Designing a minibinder against a YtkA-like protein

The target is a YtkA-like domain-containing protein from Epsilonproteobacteria.

Target sequence: MKKIASMLLFLFLIGSTLQGAGFEKHGQVGDLHIDITSKKSLVKGLNDLTIQITKDGKYLNDAKVIFKVFMPQMPGMPYMEDKKKAKFIKDGKYIVKVNFSMRGTWQIRVYITTKDGEKYLYKSSVNI

Starting binder: SEYNYFQNPEFQEYYYEYFQILIEFGLHSSGGKYEDEDEEDREYREIQKELNKIFEQMLEEYLETGDKELLLQRLEELREALLQ

Predicted structure:
Amino acid sequence: MKKIASMLLFLFLIGSTLQGAGFEKHGQVGDLHIDITSKKSLVKGLNDLTIQITKDGKYLNDAKVIFKVFMPQMPGMPYMEDKKKAKFIKDGKYIVKVNFSMRGTWQIRVYITTKDGEKYLYKSSVNI
Amino acid sequence: SEYNYFQNPEFQEYYYEYFQILIEFGLHSSGGKYEDEDEEDREYREIQKELNKIFEQMLEEYLETGDKELLLQRLEELREALLQ
Repeated sequence: MKKIASMLLFLFLIGSTLQGAGFEKHGQVGDLHIDITSKKSLVKGLNDLTIQITKDGKYLNDAKVIFKVFMPQMPGMPYMEDKKKAKFIKDGKYIVKVNFSMRGTWQIRVYITTKDGEKYLYKSSVNI
Repeated sequence: SEYNYFQNPEFQEYYYEYFQILIEFGLHSSGGKYEDEDEEDREYREIQKELNKIFEQMLEEYLETGDKELLLQRLEELREALLQ
């Protein structure tokens, strides 16, 4: 009786934690795995993002990483884009500060150039 | 065109549909290898400008004909052409 009640309470605690925490997007392009994270949910305005890249299970530490967000330009609307070079910190992690200047669906482009000169483009989208 | 179709409530549904087509197009051919980021940007932007001209022509045709079914058909044809 008590073991069943304790297990049900434990399941409730798991199910109610971490809601509204952070942002996380996982992707793959070729032999790269790419994780894009933020400590907070993404908002209109400035957001701090971490991009972690692995190649064949190893951290990719020496890449050039360009992070671009944009909305497709609609007739009668300005083109909205933010494109920045991410700064390497450690363990395949690159940081960037990105401005989502309005709410809506944004396209993400991550341009990755390895030390060997291989060029990868990761594409995704996010709702703000 | 000088007319701001985005601000016209009559066209908001068509703007939304076209915007979804552009989002889908932007994700079409899931990432991969690329040659040059600036060239990729330029090429995408030029295609986007041409698509906007096509969409504006569809809206102008709709203003002249009042034919909603034709406008929706042209949007579906565009989606199919872009996502083959």

All structures and binding effects described here are computed predictions, and none has been measured.

The first trial makes the change K33E in the starting binder, which serves as the template, meaning the best design so far. K33 sits in a binder loop, forming a salt bridge with the target's E118 and resting against its Y120. The variant comes out far behind in the prediction, with no reliable placement on the target. Reversing the charge probably turns attraction to E118 into repulsion.

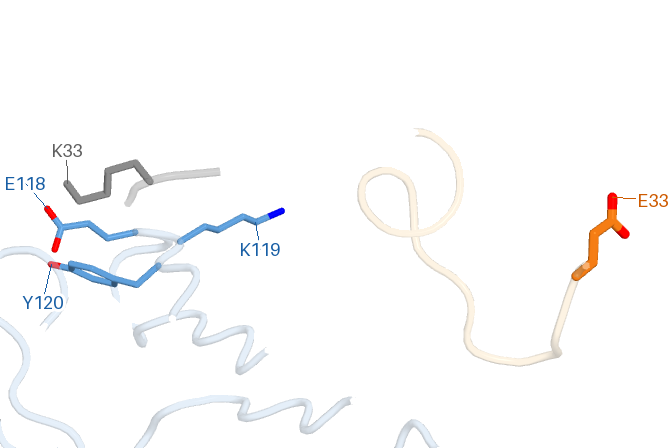
K33E overlaid on the template's pose, with the old side chain gray, the new one orange, and target residues E118, K119 and Y120 blue. In every panel, a dashed line is a polar contact in that particular model; some don't hold up in repeat predictions, and the text doesn't count them.

Next is Q48E, in the binder's second helix, where the glutamine lies against P72 and Q73 of a target loop. The calculation strongly disfavors it and settles on no clear complex. The two side chains are nearly the same shape, so the likely cost is a negative charge partly shielded from water with nothing to balance it.

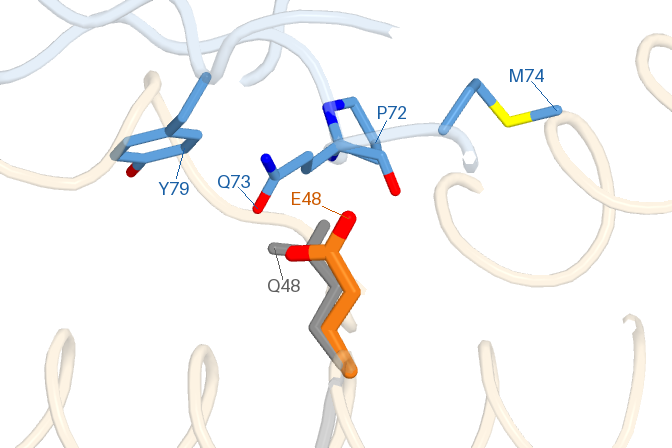
Q48E overlaid on the template's pose, near target residues P72, Q73, M74 and Y79.

E37L replaces a second-helix glutamate that touches I66 and Y111 on the target's strands. It ranks far worse than the template, and its binding mode is uncertain. Those two neighbors might seem to suit leucine, but the target's K64 and K83 are also close and may need a polar partner.

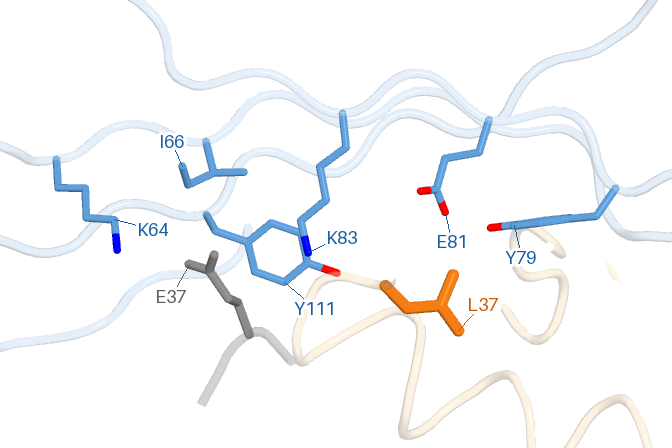
E37L overlaid on the template's pose, among target residues K64, I66, K83 and Y111.

In the binder's first helix, Y18P changes a tyrosine that leans on the target's M74. This is predicted to be very damaging, and no dependable complex emerges. Proline cannot donate the backbone hydrogen bond a helix needs, so it may distort the helix as well as give up the methionine contact.

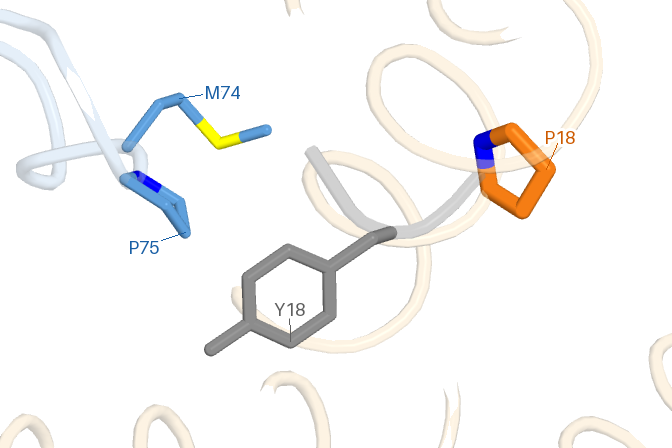
Y18P overlaid on the template's pose, beside target residues M74 and P75.

F19Y adds a hydroxyl to the next ring along that helix, which nestles among the target's P72, M74 and T105. The design falls far behind in the prediction, and its contacts cannot be trusted. A plausible explanation is that this largely nonpolar site offers the hydroxyl too little room or no hydrogen-bond partner.

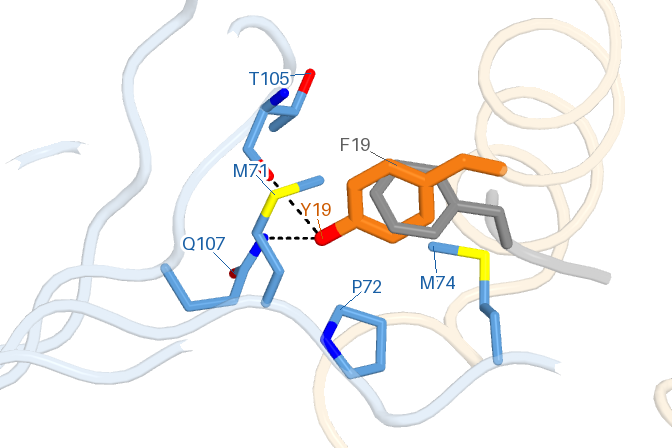
F19Y with target residues M71, P72, M74, T105 and Q107.

K33Y returns to the binder lysine that pairs with the target's E118 and touches its Y120. The calculation heavily disfavors the change, leaving the binder's position unresolved. Tyrosine brings no negative charge, so losing the salt bridge may be enough to explain both results at this position.

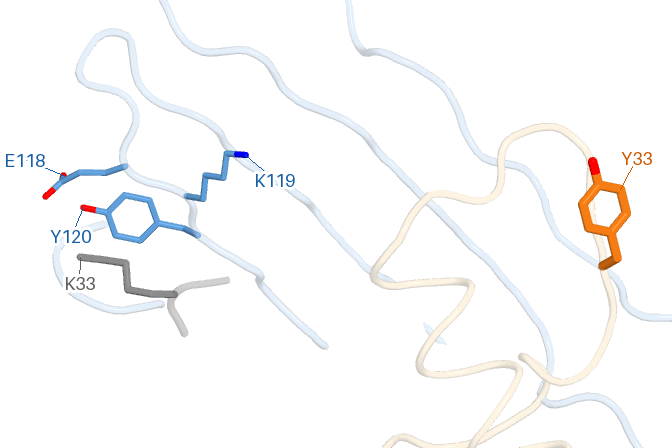
K33Y overlaid on the template's pose, beside target residues E118, K119 and Y120.

D41G removes a second-helix side chain that makes salt bridges to the target's K68 and K83 and a hydrogen bond to its Y111, while sitting near the like-charged E81. The variant ranks far worse and has no convincing docked arrangement. The lost polar bonds probably outweigh any relief from repulsion, and glycine may also loosen the helix.

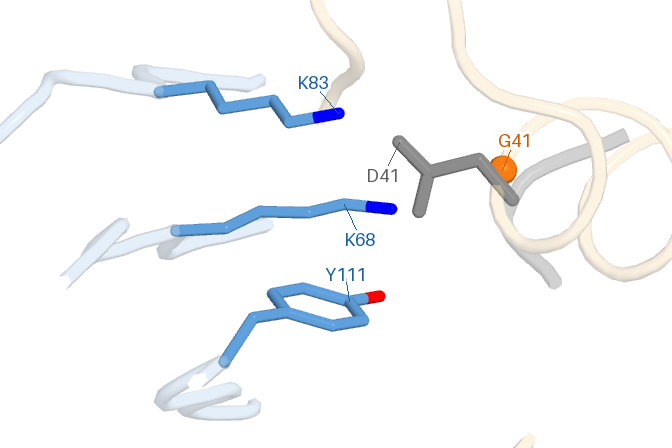
D41G overlaid on the template's pose, facing target residues K68, K83 and Y111.

F19R puts arginine in place of the binder ring that meets the target's P72, M74 and T105. It is predicted to be severely damaging. No trustworthy geometry results, but burying a charge among proline and methionine side chains is likely to be costly, in keeping with the tyrosine result.

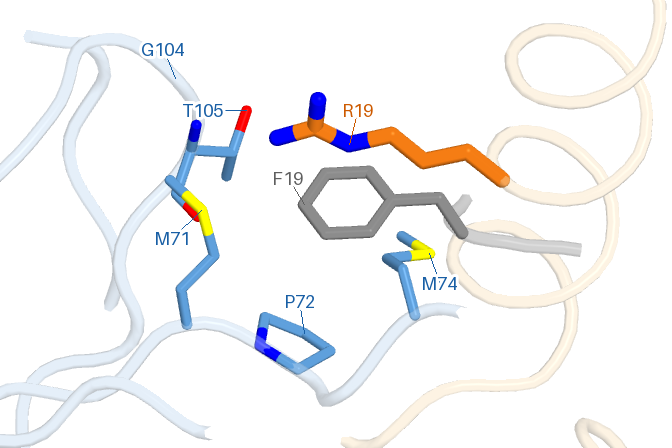
F19R with target residues M71, P72, M74 and T105.

E37N swaps the binder glutamate beside the target's I66 and Y111 for a shorter, neutral amide. The change is predicted to be tolerated, ranking about level, and the template stays as it is. N37 keeps the Y111 contact and hydrogen bonds to the target's K83. Set beside the leucine result, this suggests that polarity matters more here than a full charge.

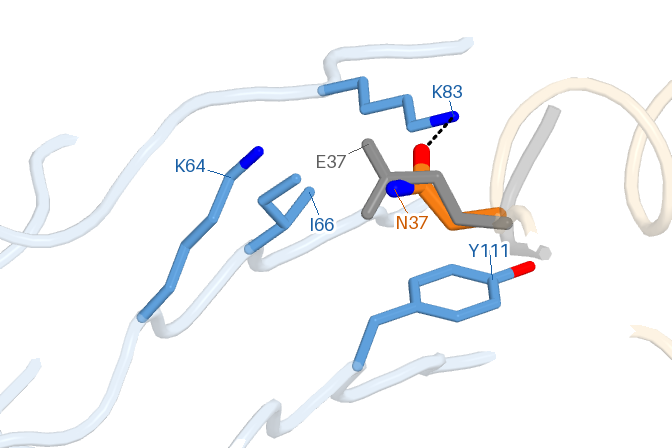
E37N with target residues K64, I66, K83 and Y111.

F19L tries a smaller nonpolar side chain where the binder's phenylalanine touches the target's P72, M74 and T105. It ranks worse. Leucine still reaches P72 and M74 but misses T105, and the binder's I23 loses its contacts with the target's P72 and Q107, including a backbone hydrogen bond. The full ring seems to help seat this whole stretch of helix.

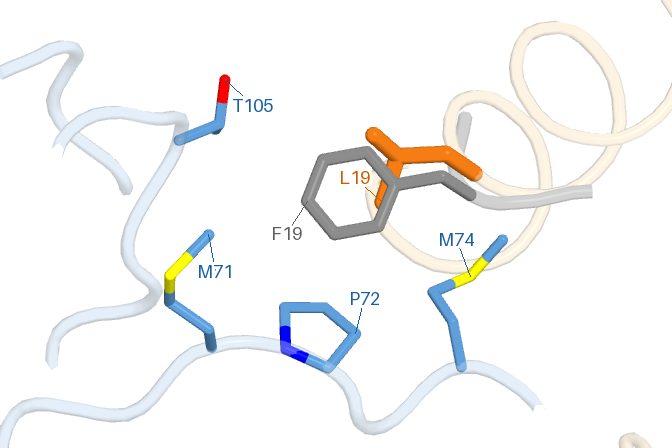
F19L with target residues M71, P72, M74 and T105.

G26R gives a long side chain to a first-helix glycine whose backbone hydrogen bonds to the target's R109. The prediction puts it far behind. The arginine touches the target's F70 but lands near the positive K68 and R109. Meanwhile, binder I23 loses its contact with target P72 and its hydrogen bond to Q107, and binder E40 no longer rests against target Y111. Repulsion and added bulk may both contribute.

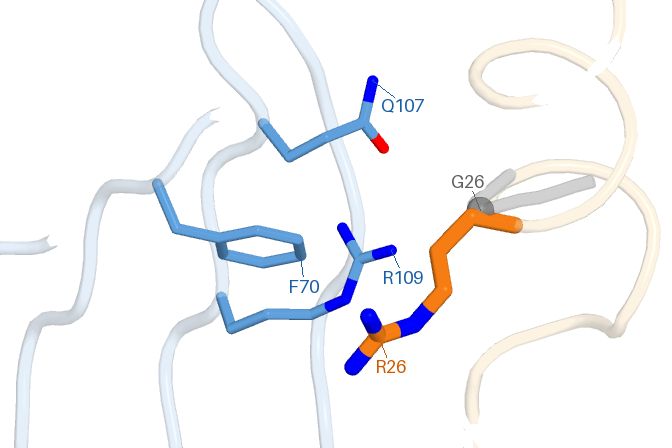
G26R with target residues F70, Q107 and R109.

Y44E changes a second-helix tyrosine that lies against the target's F70. This design comes out ahead in the prediction and becomes the template. E44 retains the F70 contact and adds a salt bridge to the target's R109. Glutamate probably suits the spot because its carbon stem can meet the ring while its tip answers the nearby positive charge.

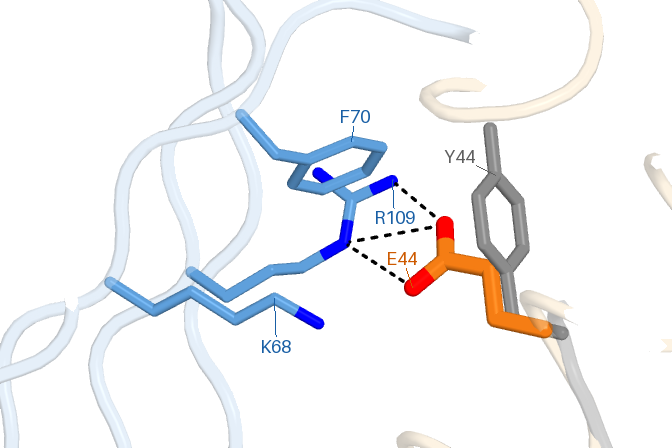
Y44E, with the previous binder overlaid on the new pose, near target residues K68, F70 and R109.

With E44 in place, Y34I alters a binder loop residue that contacts the target's Y111, K119, Y120 and L121, hydrogen bonds to T113, and pairs backbone to backbone with K119. The calculation favors it, so it joins the template. Isoleucine gives up the T113 bond but keeps the rest. Elsewhere, binder Q48 gains contact with target Q73 and a hydrogen bond to its backbone, while binder E35, E37 and E40 lose interactions with target K119, K83 and Y111, respectively. A compact side chain may let the binder settle differently, though this mixed exchange does not clearly explain the gain.

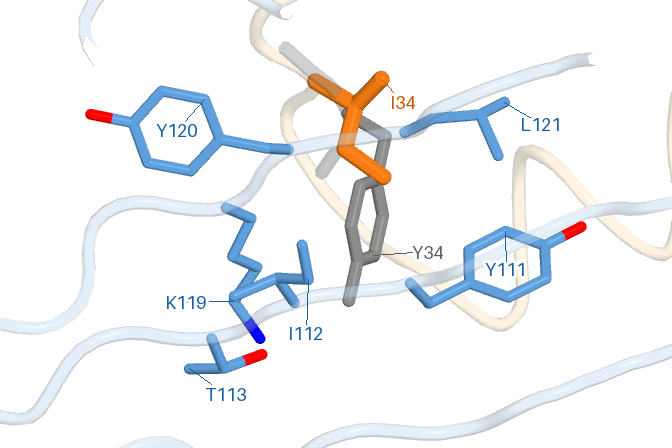
Y34I with target residues Y111, T113, K119, Y120 and L121.

S29F replaces a binder loop serine that hydrogen bonds to the target's K123. It ranks about the same as the template and is not carried forward. F29 bonds to K123 through its backbone, which may be why the identity of the side chain makes little difference.

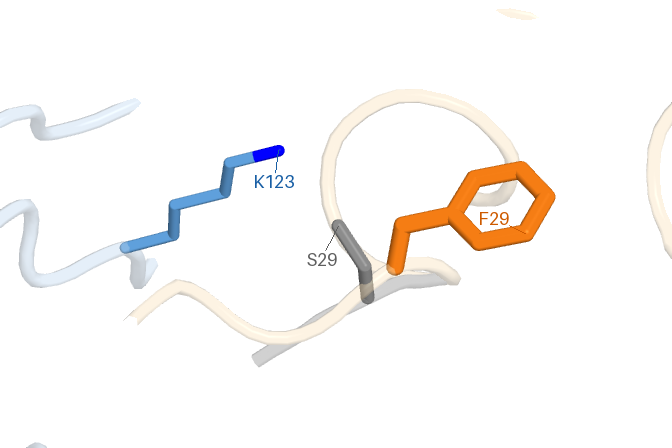
S29F beside target residue K123.

F6A trims a phenylalanine near the binder's N terminus that touches the target's M77. The prediction is essentially unchanged, and the template keeps F6. Alanine still contacts M77, suggesting that the large ring contributes little here.

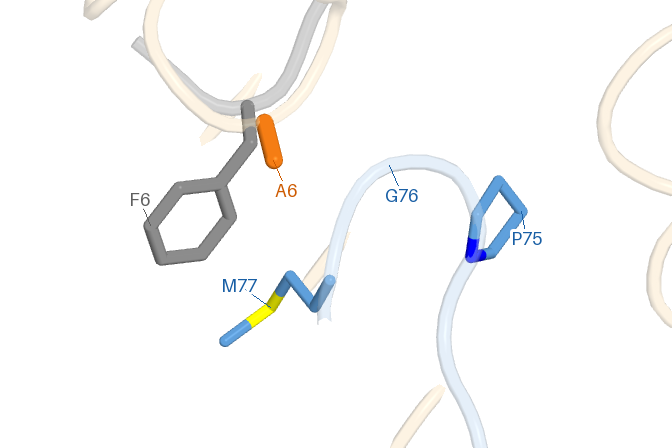
F6A with target residues P75, G76 and M77.

I23H changes a first-helix isoleucine that fits against the target's P72, T105 and Q107, with a backbone hydrogen bond to Q107. The variant is strongly disfavored by the calculation, which cannot place it with any certainty. A flat, polar ring is probably a poor substitute for a branched hydrocarbon in the patch shared with the binder's F19.

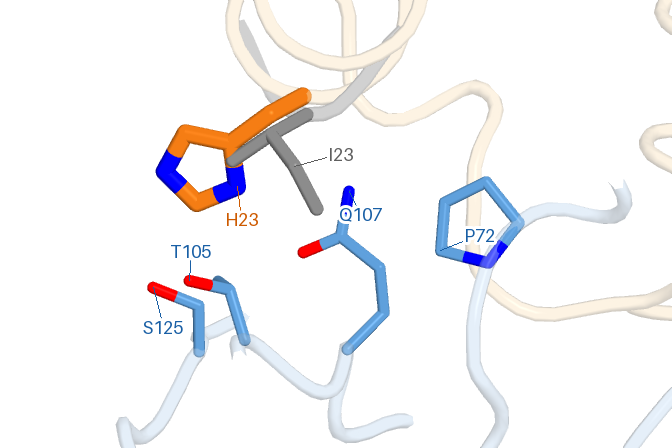
I23H overlaid on the template's pose, near target residues P72, T105, Q107 and S125.

E56R reverses the charge of a second-helix residue that rests on the target's P75. It comes out level in the prediction and is not kept. The arginine only grazes the target's P75 and G76, so this position probably lies at the rim, where neither charge matters much.

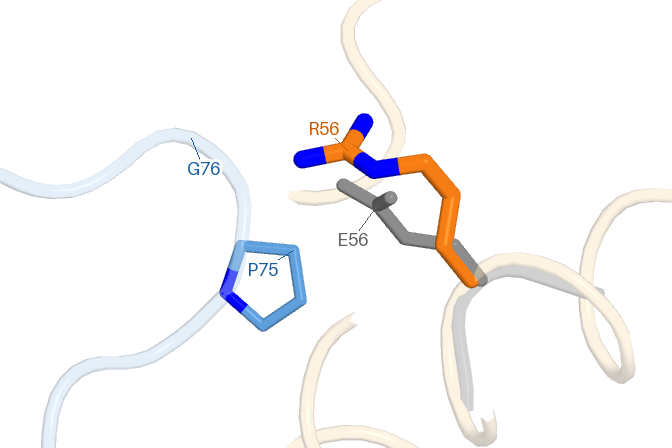
E56R beside target residues P75 and G76.

L22W enlarges a first-helix leucine that contacts the target's P72. The design ranks worse than the template. Tryptophan reaches the target's F70 and Q107 as well as P72, and binder Q48, N52 and L59 pick up contacts with target F70, Q73 and P75, respectively. However, binder I23 loses its hold on P72 and Q107, hydrogen bond included. As with F19L, unseating I23 may be the cost, and the added contacts apparently do not repay it.

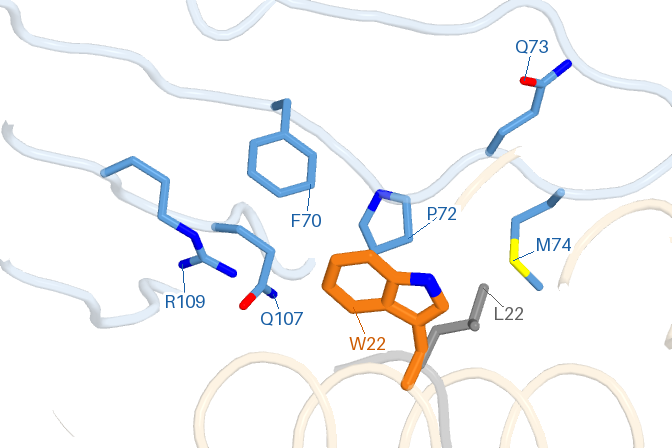
L22W with target residues F70, P72, Q73 and Q107.

The best design overall is Y44E+Y34I, which ranks far better than the starting binder and has a confidently predicted interface.

Final sequence: SEYNYFQNPEFQEYYYEYFQILIEFGLHSSGGKIEDEDEEDREEREIQKELNKIFEQMLEEYLETGDKELLLQRLEELREALLQ

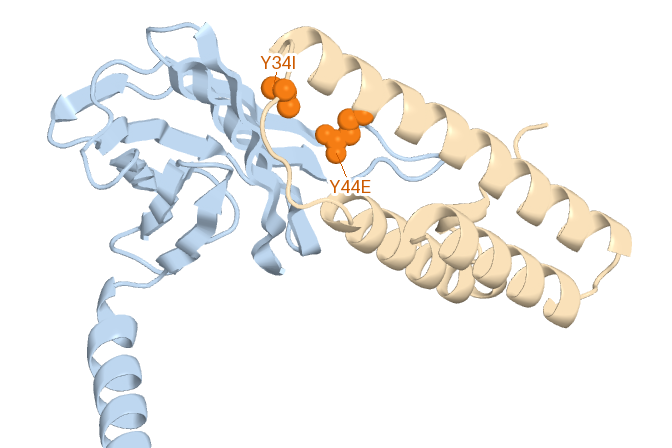
The final complex, with the target pale blue, the binder pale orange, and the side chains changed by Y44E+Y34I as orange spheres.

Against this target, the predictions favor closely fitted nonpolar side chains around its P72, M74 and T105. On the binder, that means phenylalanine at 19, leucine at 22 and isoleucine at 23, with Y18 in an unbroken helix. Added polarity at 19 or 23, a smaller residue at 19 and a bulkier one at 22 are all disfavored. Binder position 48 meets the same target loop and does better as neutral glutamine than as glutamate.

Along the target's strands, the predictions favor complementary charges. The binder's D41 faces the target's K68 and K83, its E44 faces R109, and its K33 faces E118. Binder position 37 appears to need a polar side chain, either glutamate or asparagine, while 34 does better with isoleucine than tyrosine and keeps its backbone paired with the target's K119. Binder positions 6, 29 and 56 tolerate the changes tried. The calculations argue against removing the salt bridges at 33 or 41, replacing the binder's G26 with a bulky positive residue, or gaining contacts at the expense of its I23.